# Nanobody design against Pseudomonas HslU

The target was a Pseudomonas sequence annotated as HslU, the ATP-binding subunit of the ATP-dependent Hsl protease (also listed as LapA), and may represent a single domain. The site comprised helical surface and neighbouring loops, with both hydrophobic and charged side chains.

Target sequence: MSKIASPVSQARDSYELVGRRIQRLIAAPGVQKVQVVTVARNDDESPEAWQQVLQEIEDTSGVRMERLESGAVRIGWREYCEA

Starting nanobody (VHH, 124 residues): QVKLEESGGGSVQTGGSLRLTCAASGRTSSIRIVGWFRQAPGKEREFVSGINLPWGYIGYADSVKGRFTISRDNAKNTVDLQMNSLKPEDTAIYYCAATLNILKMRNQEFYEYWGQGTQVTVSS

Predicted starting complex, target first:
Amino acid sequence: MSKIASPVSQARDSYELVGRRIQRLIAAPGVQKVQVVTVARNDDESPEAWQQVLQEIEDTSGVRMERLESGAVRIGWREYCEA
Amino acid sequence: QVKLEESGGGSVQTGGSLRLTCAASGRTSSIRIVGWFRQAPGKEREFVSGINLPWGYIGYADSVKGRFTISRDNAKNTVDLQMNSLKPEDTAIYYCAATLNILKMRNQEFYEYWGQGTQVTVSS
């Protein structure tokens, strides 16, 4: 599977990269214990991809999302939201 | 609706390999996660492996990590589970399942669609 991007595939790659990063953070053992994580968009991540991923997460059953003044988001869930 | 069909089960000796395939048909565009679960006789069904289709994130149960590999083929709407270095403890009915929930890979309660299962038997 090649990730050398044409212009069209760069937007999808950004979405996948943001989603995978957040999923990896959620899967971290410390985060799984407390069932909450705060994440912010990295400078190299598309703002559009960031918002799309946040929308997918916010639409997820059993997940709460709080948007912070800093632009970061706090994502919390019941014990069944696992990676 | 989505239909899932497993194939590739069978009997092998310890140390052998099998490749399971989960074929999805119907309205598959809304599926977010495909997971493999297994149930051994007298035990509760347990998570084996899963793949988050939009993000490409892959999870494994600790008991299979390093031995099993999950992969997808978007063109065929299939998800495969390559099982290497099989042990008698891997004997179970293996189920493919799908959920529309993008974050809840490991909890079978959130999977809406289930295949009928395929038997894997590993003899010593």
């Amino acid at each position: 599977m090649s990730k050398i991007a044409s212009p069209v595939s760069q937007a999808r790659d950004s979405y996948e990269l943001v989603g995978r990063r957040i999923q990896r953070l959620i899967a971290a053992p410390g985060v799984q214990k407390v069932q909450v994580v705060t994440v912010a968009r990295n400078d190299d991540e598309s703002p559009e991809a960031w918002q799309q991923v946040l929308q997918e997460i916010e639409d997820t059953s059993g997940v709460r999302m709080e948007r912070l003044e800093s632009g970061a988001v706090r994502i919390g869930w019941r014990e069944y939201c696992e990676a | 609706q989505v239909k899932l069909e497993e194939s590739g089960g069978g009997s092998v000796q310890t140390g052998g390999s099998l490749r399971l395939t989960c074929a999805a048909s119907g309205r598959t565009s809304s599926i977010r996660i495909v997971g493999w679960f297994r149930q051994a006789p007298g035990k509760e069904r347990e998570f084996v492996s899963g793949i988050n289709l939009p993000w490409g994130y892959i999870g494994y149960a600790d008991s299979v990590k390093g031995r099993f590999t999950i992969s997808r083929d978007n063109a065929k709407n299939t998800v495969d589970l390559q099982m290497n270095s099989l042990k008698p403890e891997d004997t179970a009915i293996y189920y493919c399942a799908a959920t529309l929930n993008i974050l809840k890979m490991r909890n079978q309660e959130f999977y809406e669609y289930w295949g009928q299962g395929t038997q894997v038997t590993v003899s010593s």

All structures and binding effects described here were inferred by computation, and none was observed experimentally. Residues are numbered sequentially along each chain, without an antibody numbering scheme. Each trial made replacements in the best design so far and was compared with it. The starting nanobody could not be placed reliably on the target.

## CDR2 and CDR3 at the helical surface

Trial 1 introduced G56A+L103E+R106S, and the modelled interaction got weaker. One replacement lay in CDR2 and two in CDR3. Neither this variant nor the start had a dependable binding mode, so contacts could not explain the decline. The starting design was kept.

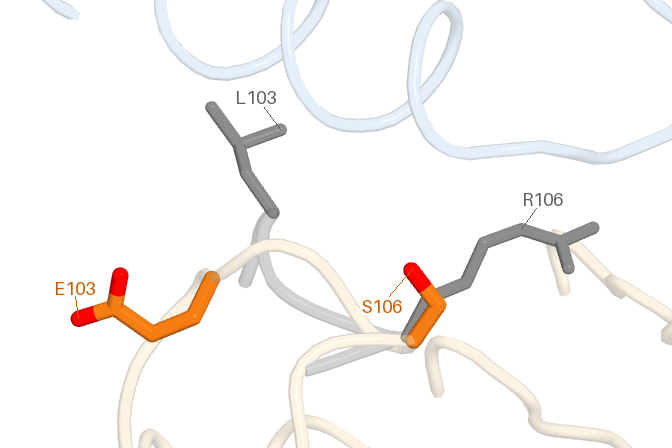
L103E and R106S, with the old binder laid onto the new pose, old side chains gray and new ones orange; target residues, blue in other close-ups, were too distant to draw. These views use one predicted model apiece and draw its polar contacts as dashes; the text counts only contacts that most of the models share.

In trial 2, P54N+L103I+K104L was predicted to be highly advantageous. A defined interface appeared. In CDR2, N54 hydrogen-bonded to target Y15 and made a backbone hydrogen bond with target R12. In CDR3, I103 lay against target I26 and I57 and formed a backbone hydrogen bond with Q23, while binder L104 met target V63 and W77. Exchanging a charged lysine for leucine plausibly suited that nonpolar patch, but no single replacement could be credited. All three were carried forward.

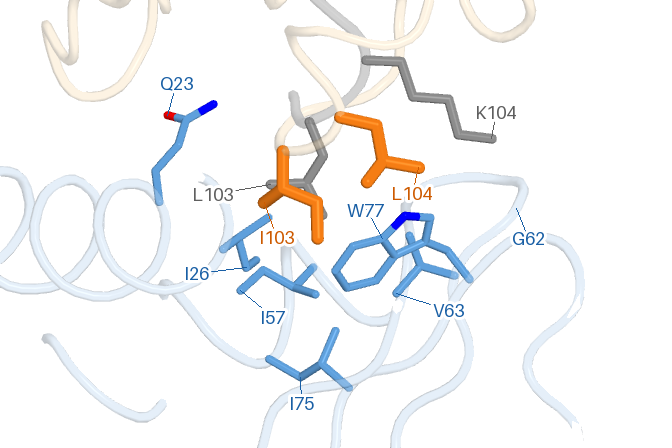
L103I and K104L among target Q23, I26, I57, V63 and W77.

With R106H in trial 3, the modelled interaction got stronger. The CDR3 arginine had only grazed target A27 and Q32, whereas histidine rested against A27. The benefit may have come from that closer fit or from shedding a long, positive side chain at an arginine-rich site. This became the best design so far.

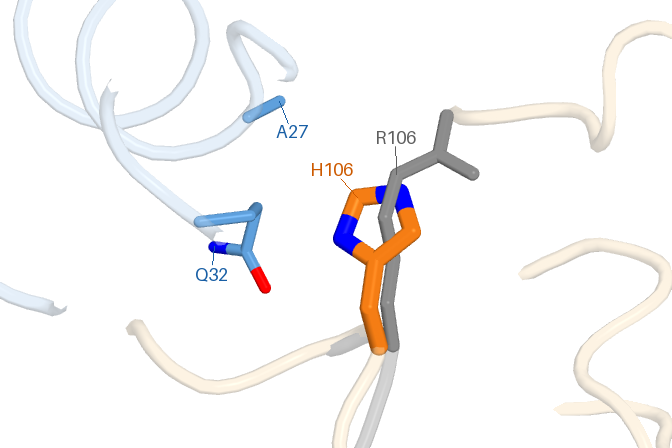
R106H beside target A27 and Q32.

Trial 4, W55R+L104I, was predicted to be severely damaging. The variant had no reliable placement. Binder W55 had contacted target Y15, G19, Q23, V53 and I57, with hydrogen bonds to Y15 and, through backbone, R20. Arginine probably substituted poorly for that broad ring, although the differently branched isoleucine at 104 could also have disturbed packing against target V63 and W77. The pair was discarded.

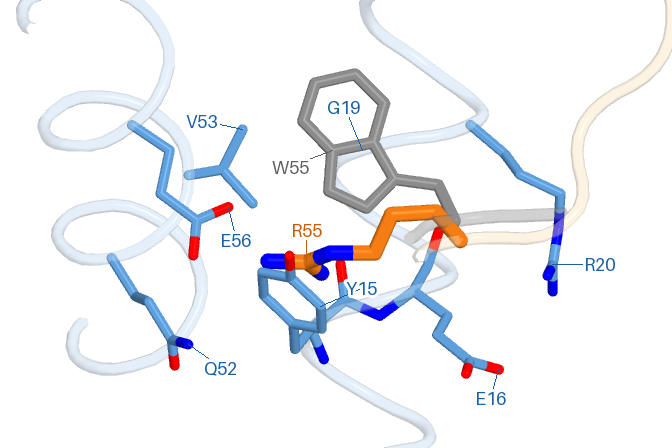
W55R, with the variant laid onto the earlier design's pose, near target Y15, G19, R20 and V53.

Y57H+N107D, in trial 5, made the modelled interaction much weaker. In CDR2, histidine touched target R20, Q23 and R24, as tyrosine had. In CDR3, D107 gained a salt bridge to target R78, which asparagine had only brushed. These contacts did not explain the loss, and neither replacement was kept.

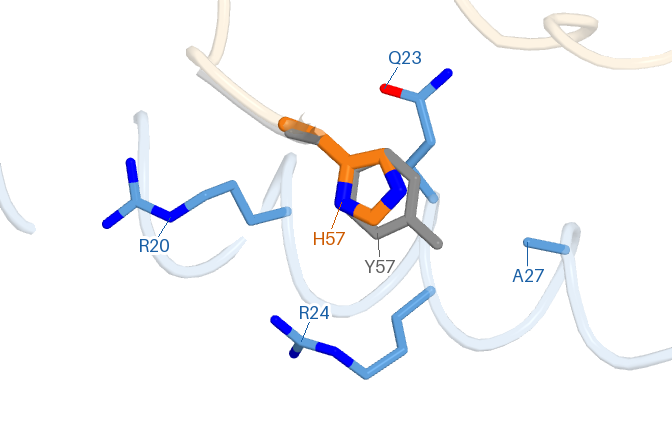
Y57H against target R20, Q23, R24 and A27.

## Polar contacts at the target's loop and helix

Trial 6 tested N101G, which was predicted to be damaging. The CDR3 asparagine had hydrogen-bonded to the backbone of target S61, while glycine scarcely reached T60. Binder I102 also lost its packing against T60, although binder F110 gained contact with target G62. In this setting, the new contact apparently did not repay the losses, so N101 stayed.

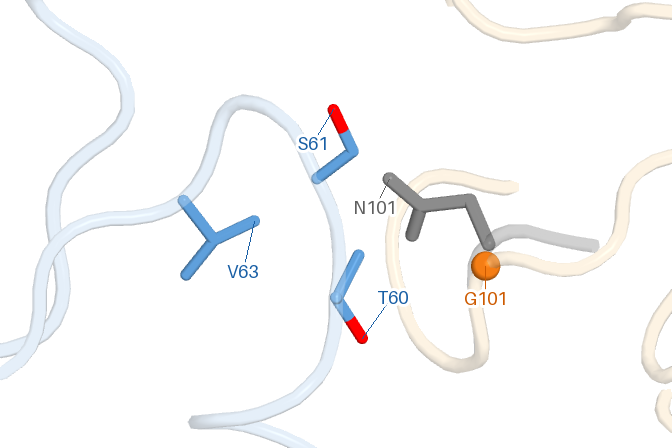
N101G beside target T60, S61 and V63.

The replacement N54L in trial 7 weakened the modelled interaction. Leucine lay against target Y15 but could not reproduce asparagine's hydrogen bond to it. Further away, binder I102 lost its backbone hydrogen bond with target T60, while binder N101 gained packing there. A polar side chain seemed to suit position 54 better, and asparagine was retained.

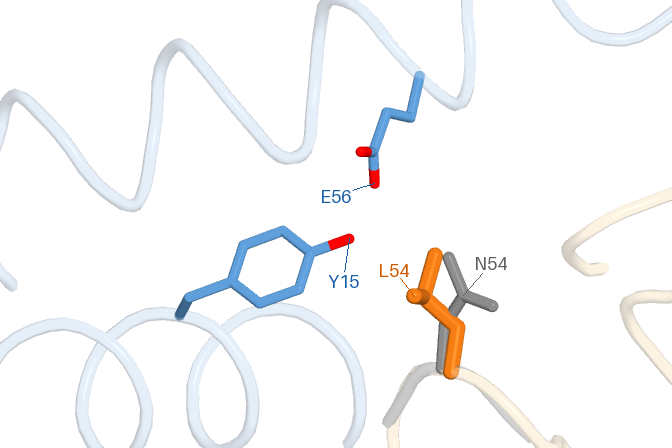
N54L near target Y15 and E56.

In trial 8, N52Q+H106A was predicted to be tolerated, with essentially no change. Binder Q52, in CDR2, still touched target Q23 but lacked the earlier hydrogen bond, and A106 no longer reached target A27. Binder N54 and W55 lost their hydrogen bonds to target Y15. W55 also exchanged packing against Q23 for E16 and R20, and bonded to the backbone of G19. These gains may have offset the losses. The best design so far was unchanged.

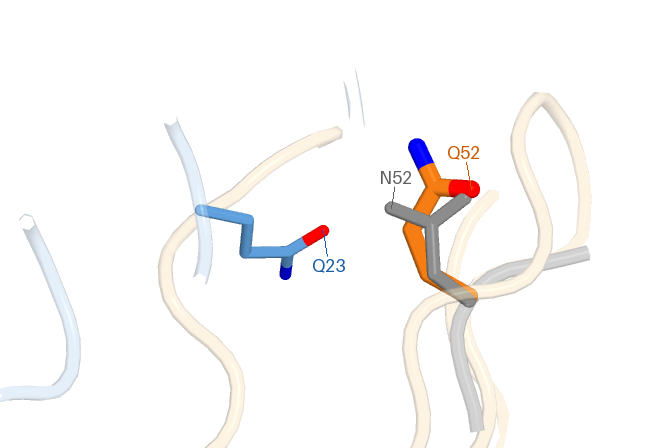
N52Q next to target Q23.

## CDR3 and the surface around target W77 and R78

E112N, in trial 9, left the modelled interaction about the same. Neither side chain at this CDR3 position contacted the target consistently, which probably explained why removing the charge mattered little. It was not adopted.

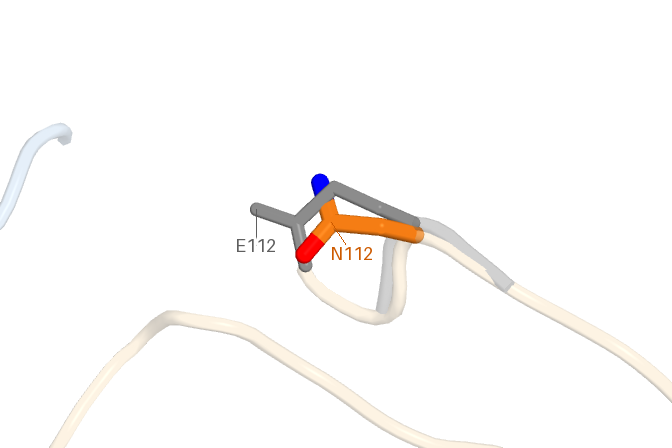
E112N, with no target residue close enough to draw.

Trial 10 made Q108E, predicted to be tolerated without benefit. Both glutamine and glutamate lacked a lasting target contact, so the added negative charge in CDR3 apparently found no partner. Q108 stayed.

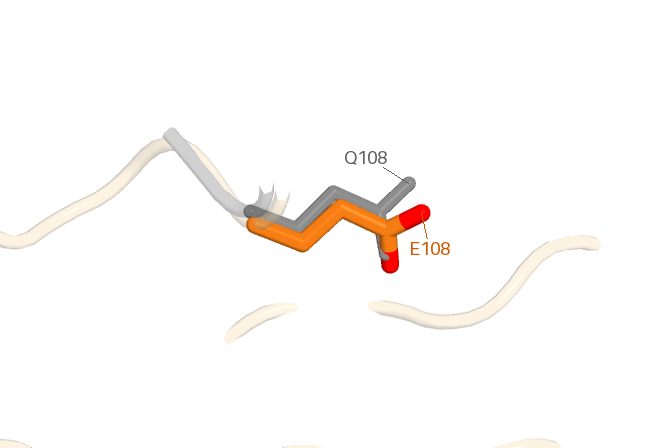
Q108E, with the target too distant to be drawn.

After Y57F+L104F in trial 11, the modelled interaction got much weaker. Binder F57 still met target R20, Q23 and R24, and F104 still met V63 and W77, but binder H106 lost contact with target A27. The missing hydroxyl at 57 or the extra bulk at 104 might have been responsible, though the similar contacts left the cause unclear. Both were dropped.

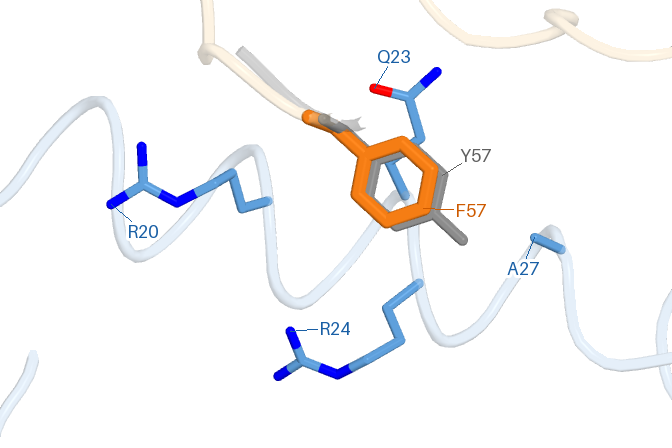
Y57F alongside target R20, Q23, R24 and A27.

Trial 12 reversed a CDR3 charge with E109R and was predicted to be very damaging. Glutamate had packed against target R78 and formed a salt bridge with it. Arginine only skimmed target Q35, and neighbouring binder F110 lost its contact with R78 too. Turning attraction into repulsion probably displaced this stretch of the loop. E109 was retained.

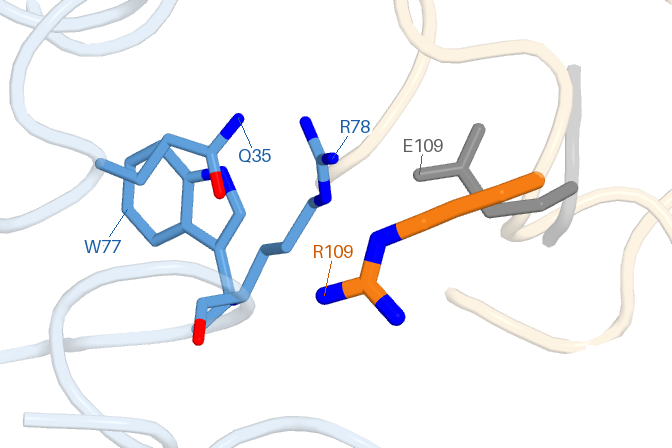
E109R near target Q35, W77 and R78.

## The binder loops around target T60, Q23 and Q32

With I31R+V34M+N101G, trial 13 gave a weaker modelled interaction. The two CDR1 positions made no sustained target contact before or after. G101 again gave up the hydrogen bond to target S61, and binder I102 lost both packing and backbone bonding with target T60. The resemblance to trial 6 suggested that N101G could account for the decline. The set was discarded.

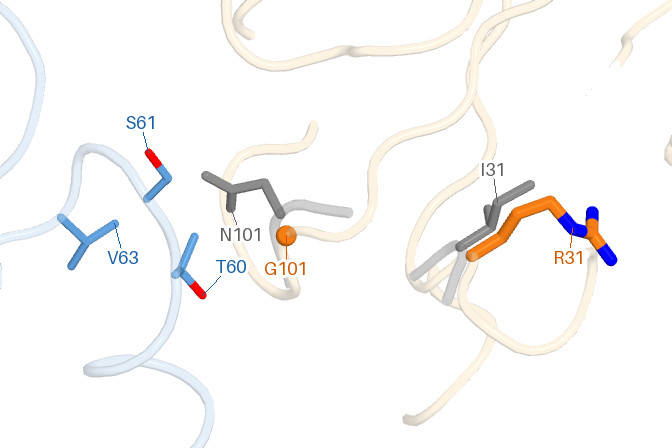
N101G and I31R, with target T60, S61 and V63.

Trial 14 combined N101G+H106P, and the modelled interaction got stronger. The bond to target S61 disappeared as before, but CDR3 made new contacts: P106 rested against target Q32, and M105 against target I26 and W77. The backbone hydrogen bond with target Q23 passed from binder I103 to L104, while binder N52 and I102 lost packing against Q23 and T60, respectively.

Because N101G alone had been predicted to be damaging, the gain pointed to proline, whose ring restricts the backbone and may have presented M105 to the hydrophobic patch. Whether proline needed the glycine was untested. Both entered the best design so far.

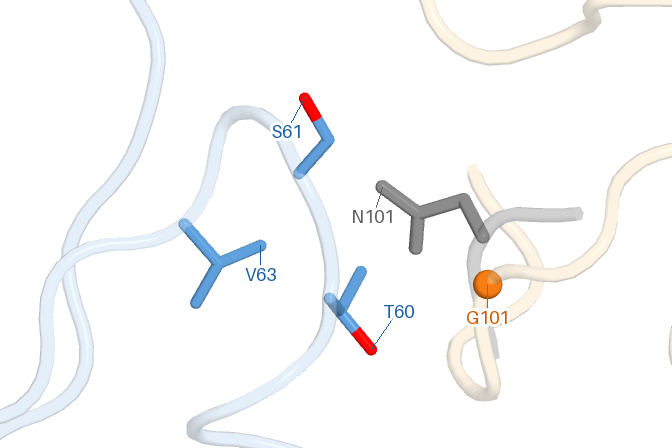
N101G facing target T60, S61 and V63.

In trial 15, G101T+L104T+N107W was predicted to be strongly damaging. Binder T101 reached target T60, T104 touched W77, and W107 extended beyond R78 to Q32 and W77. Binder N52 also regained contact with target Q23. However, the backbone hydrogen bonds from binder positions 102 and 104 vanished, along with M105's packing. The new contacts seemingly cost a more useful loop arrangement, and the variant was set aside.

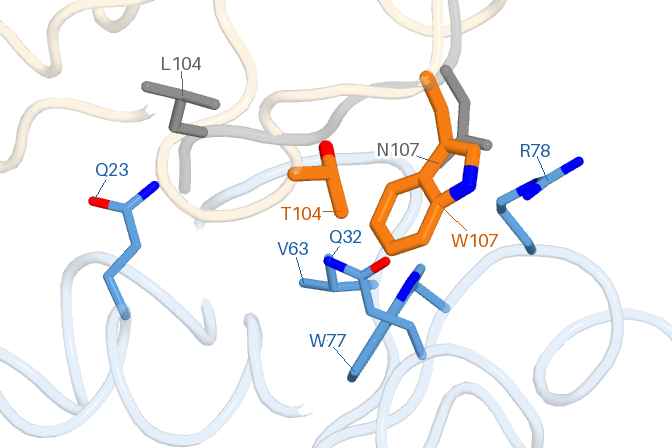
N107W and L104T among target Q23, Q32, V63, W77 and R78.

G56S+I103G+N107D, in trial 16, left the modelled interaction far weaker. No dependable binding mode remained. Previously, binder I103 had nestled against target I26, I57 and V63, N107 had contacted R78, and G56 had just brushed R20. Removing the isoleucine side chain was a plausible cause, but it was not isolated, and N107D had also featured in trial 5. None was kept.

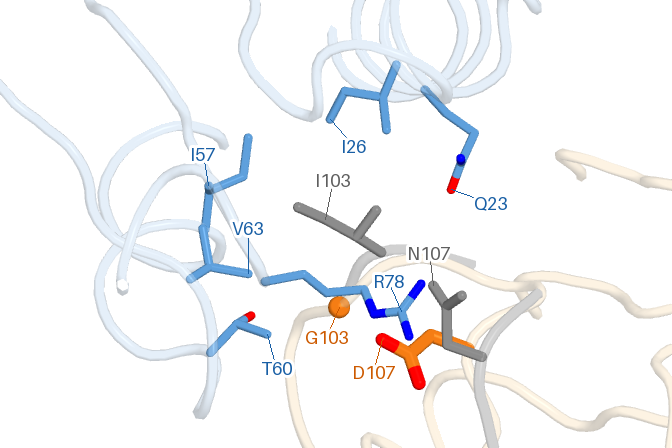
I103G and N107D, with the variant laid onto the earlier design's pose, near target I26, I57, V63 and R78.

## The whole interface

The overall best design came from trial 14 and differed from the start by P54N+N101G+L103I+K104L+R106P. Its modelled interaction was much stronger, and its interface was predicted with confidence.

Final sequence: QVKLEESGGGSVQTGGSLRLTCAASGRTSSIRIVGWFRQAPGKEREFVSGINLNWGYIGYADSVKGRFTISRDNAKNTVDLQMNSLKPEDTAIYYCAATLGIILMPNQEFYEYWGQGTQVTVSS

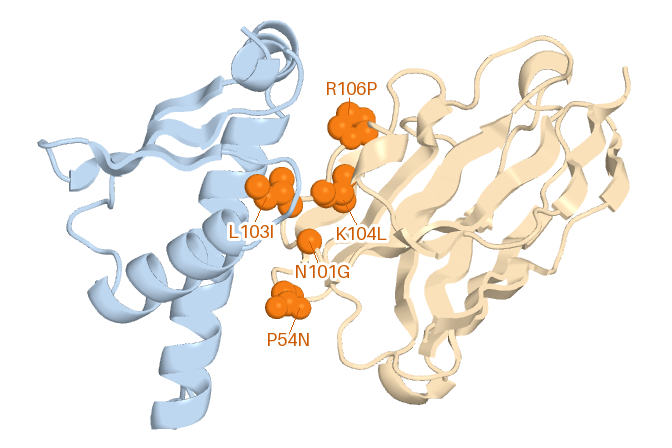
The final complex, with the target pale blue, the binder pale orange and side chains that differ from the start as orange spheres.

In CDR2, the predictions favored a hydrogen-bonding asparagine at 54 facing target Y15, a broad tryptophan at 55 spanning Y15 to I57, and tyrosine at 57 against R20, Q23 and R24. In CDR3, they favored hydrophobic side chains at 102 to 105 along the patch formed by target I26, I57, V63 and W77, with backbone hydrogen bonds to T60 and Q23. Proline suited binder position 106, and glycine at 101 was part of a gain only in its company. Target R78 was best served by an acidic side chain at binder 109, with aromatic F110 alongside.

The clearest things to avoid were a positive charge at 109 and leucine at 54. Arginine at 55, histidine or phenylalanine at 57, glycine at 103, aspartate or tryptophan at 107, and departures from L104 were also disfavored, though tested only in combinations. Charge changes at binder 108 and 112, which had no target partner, offered no predicted gain.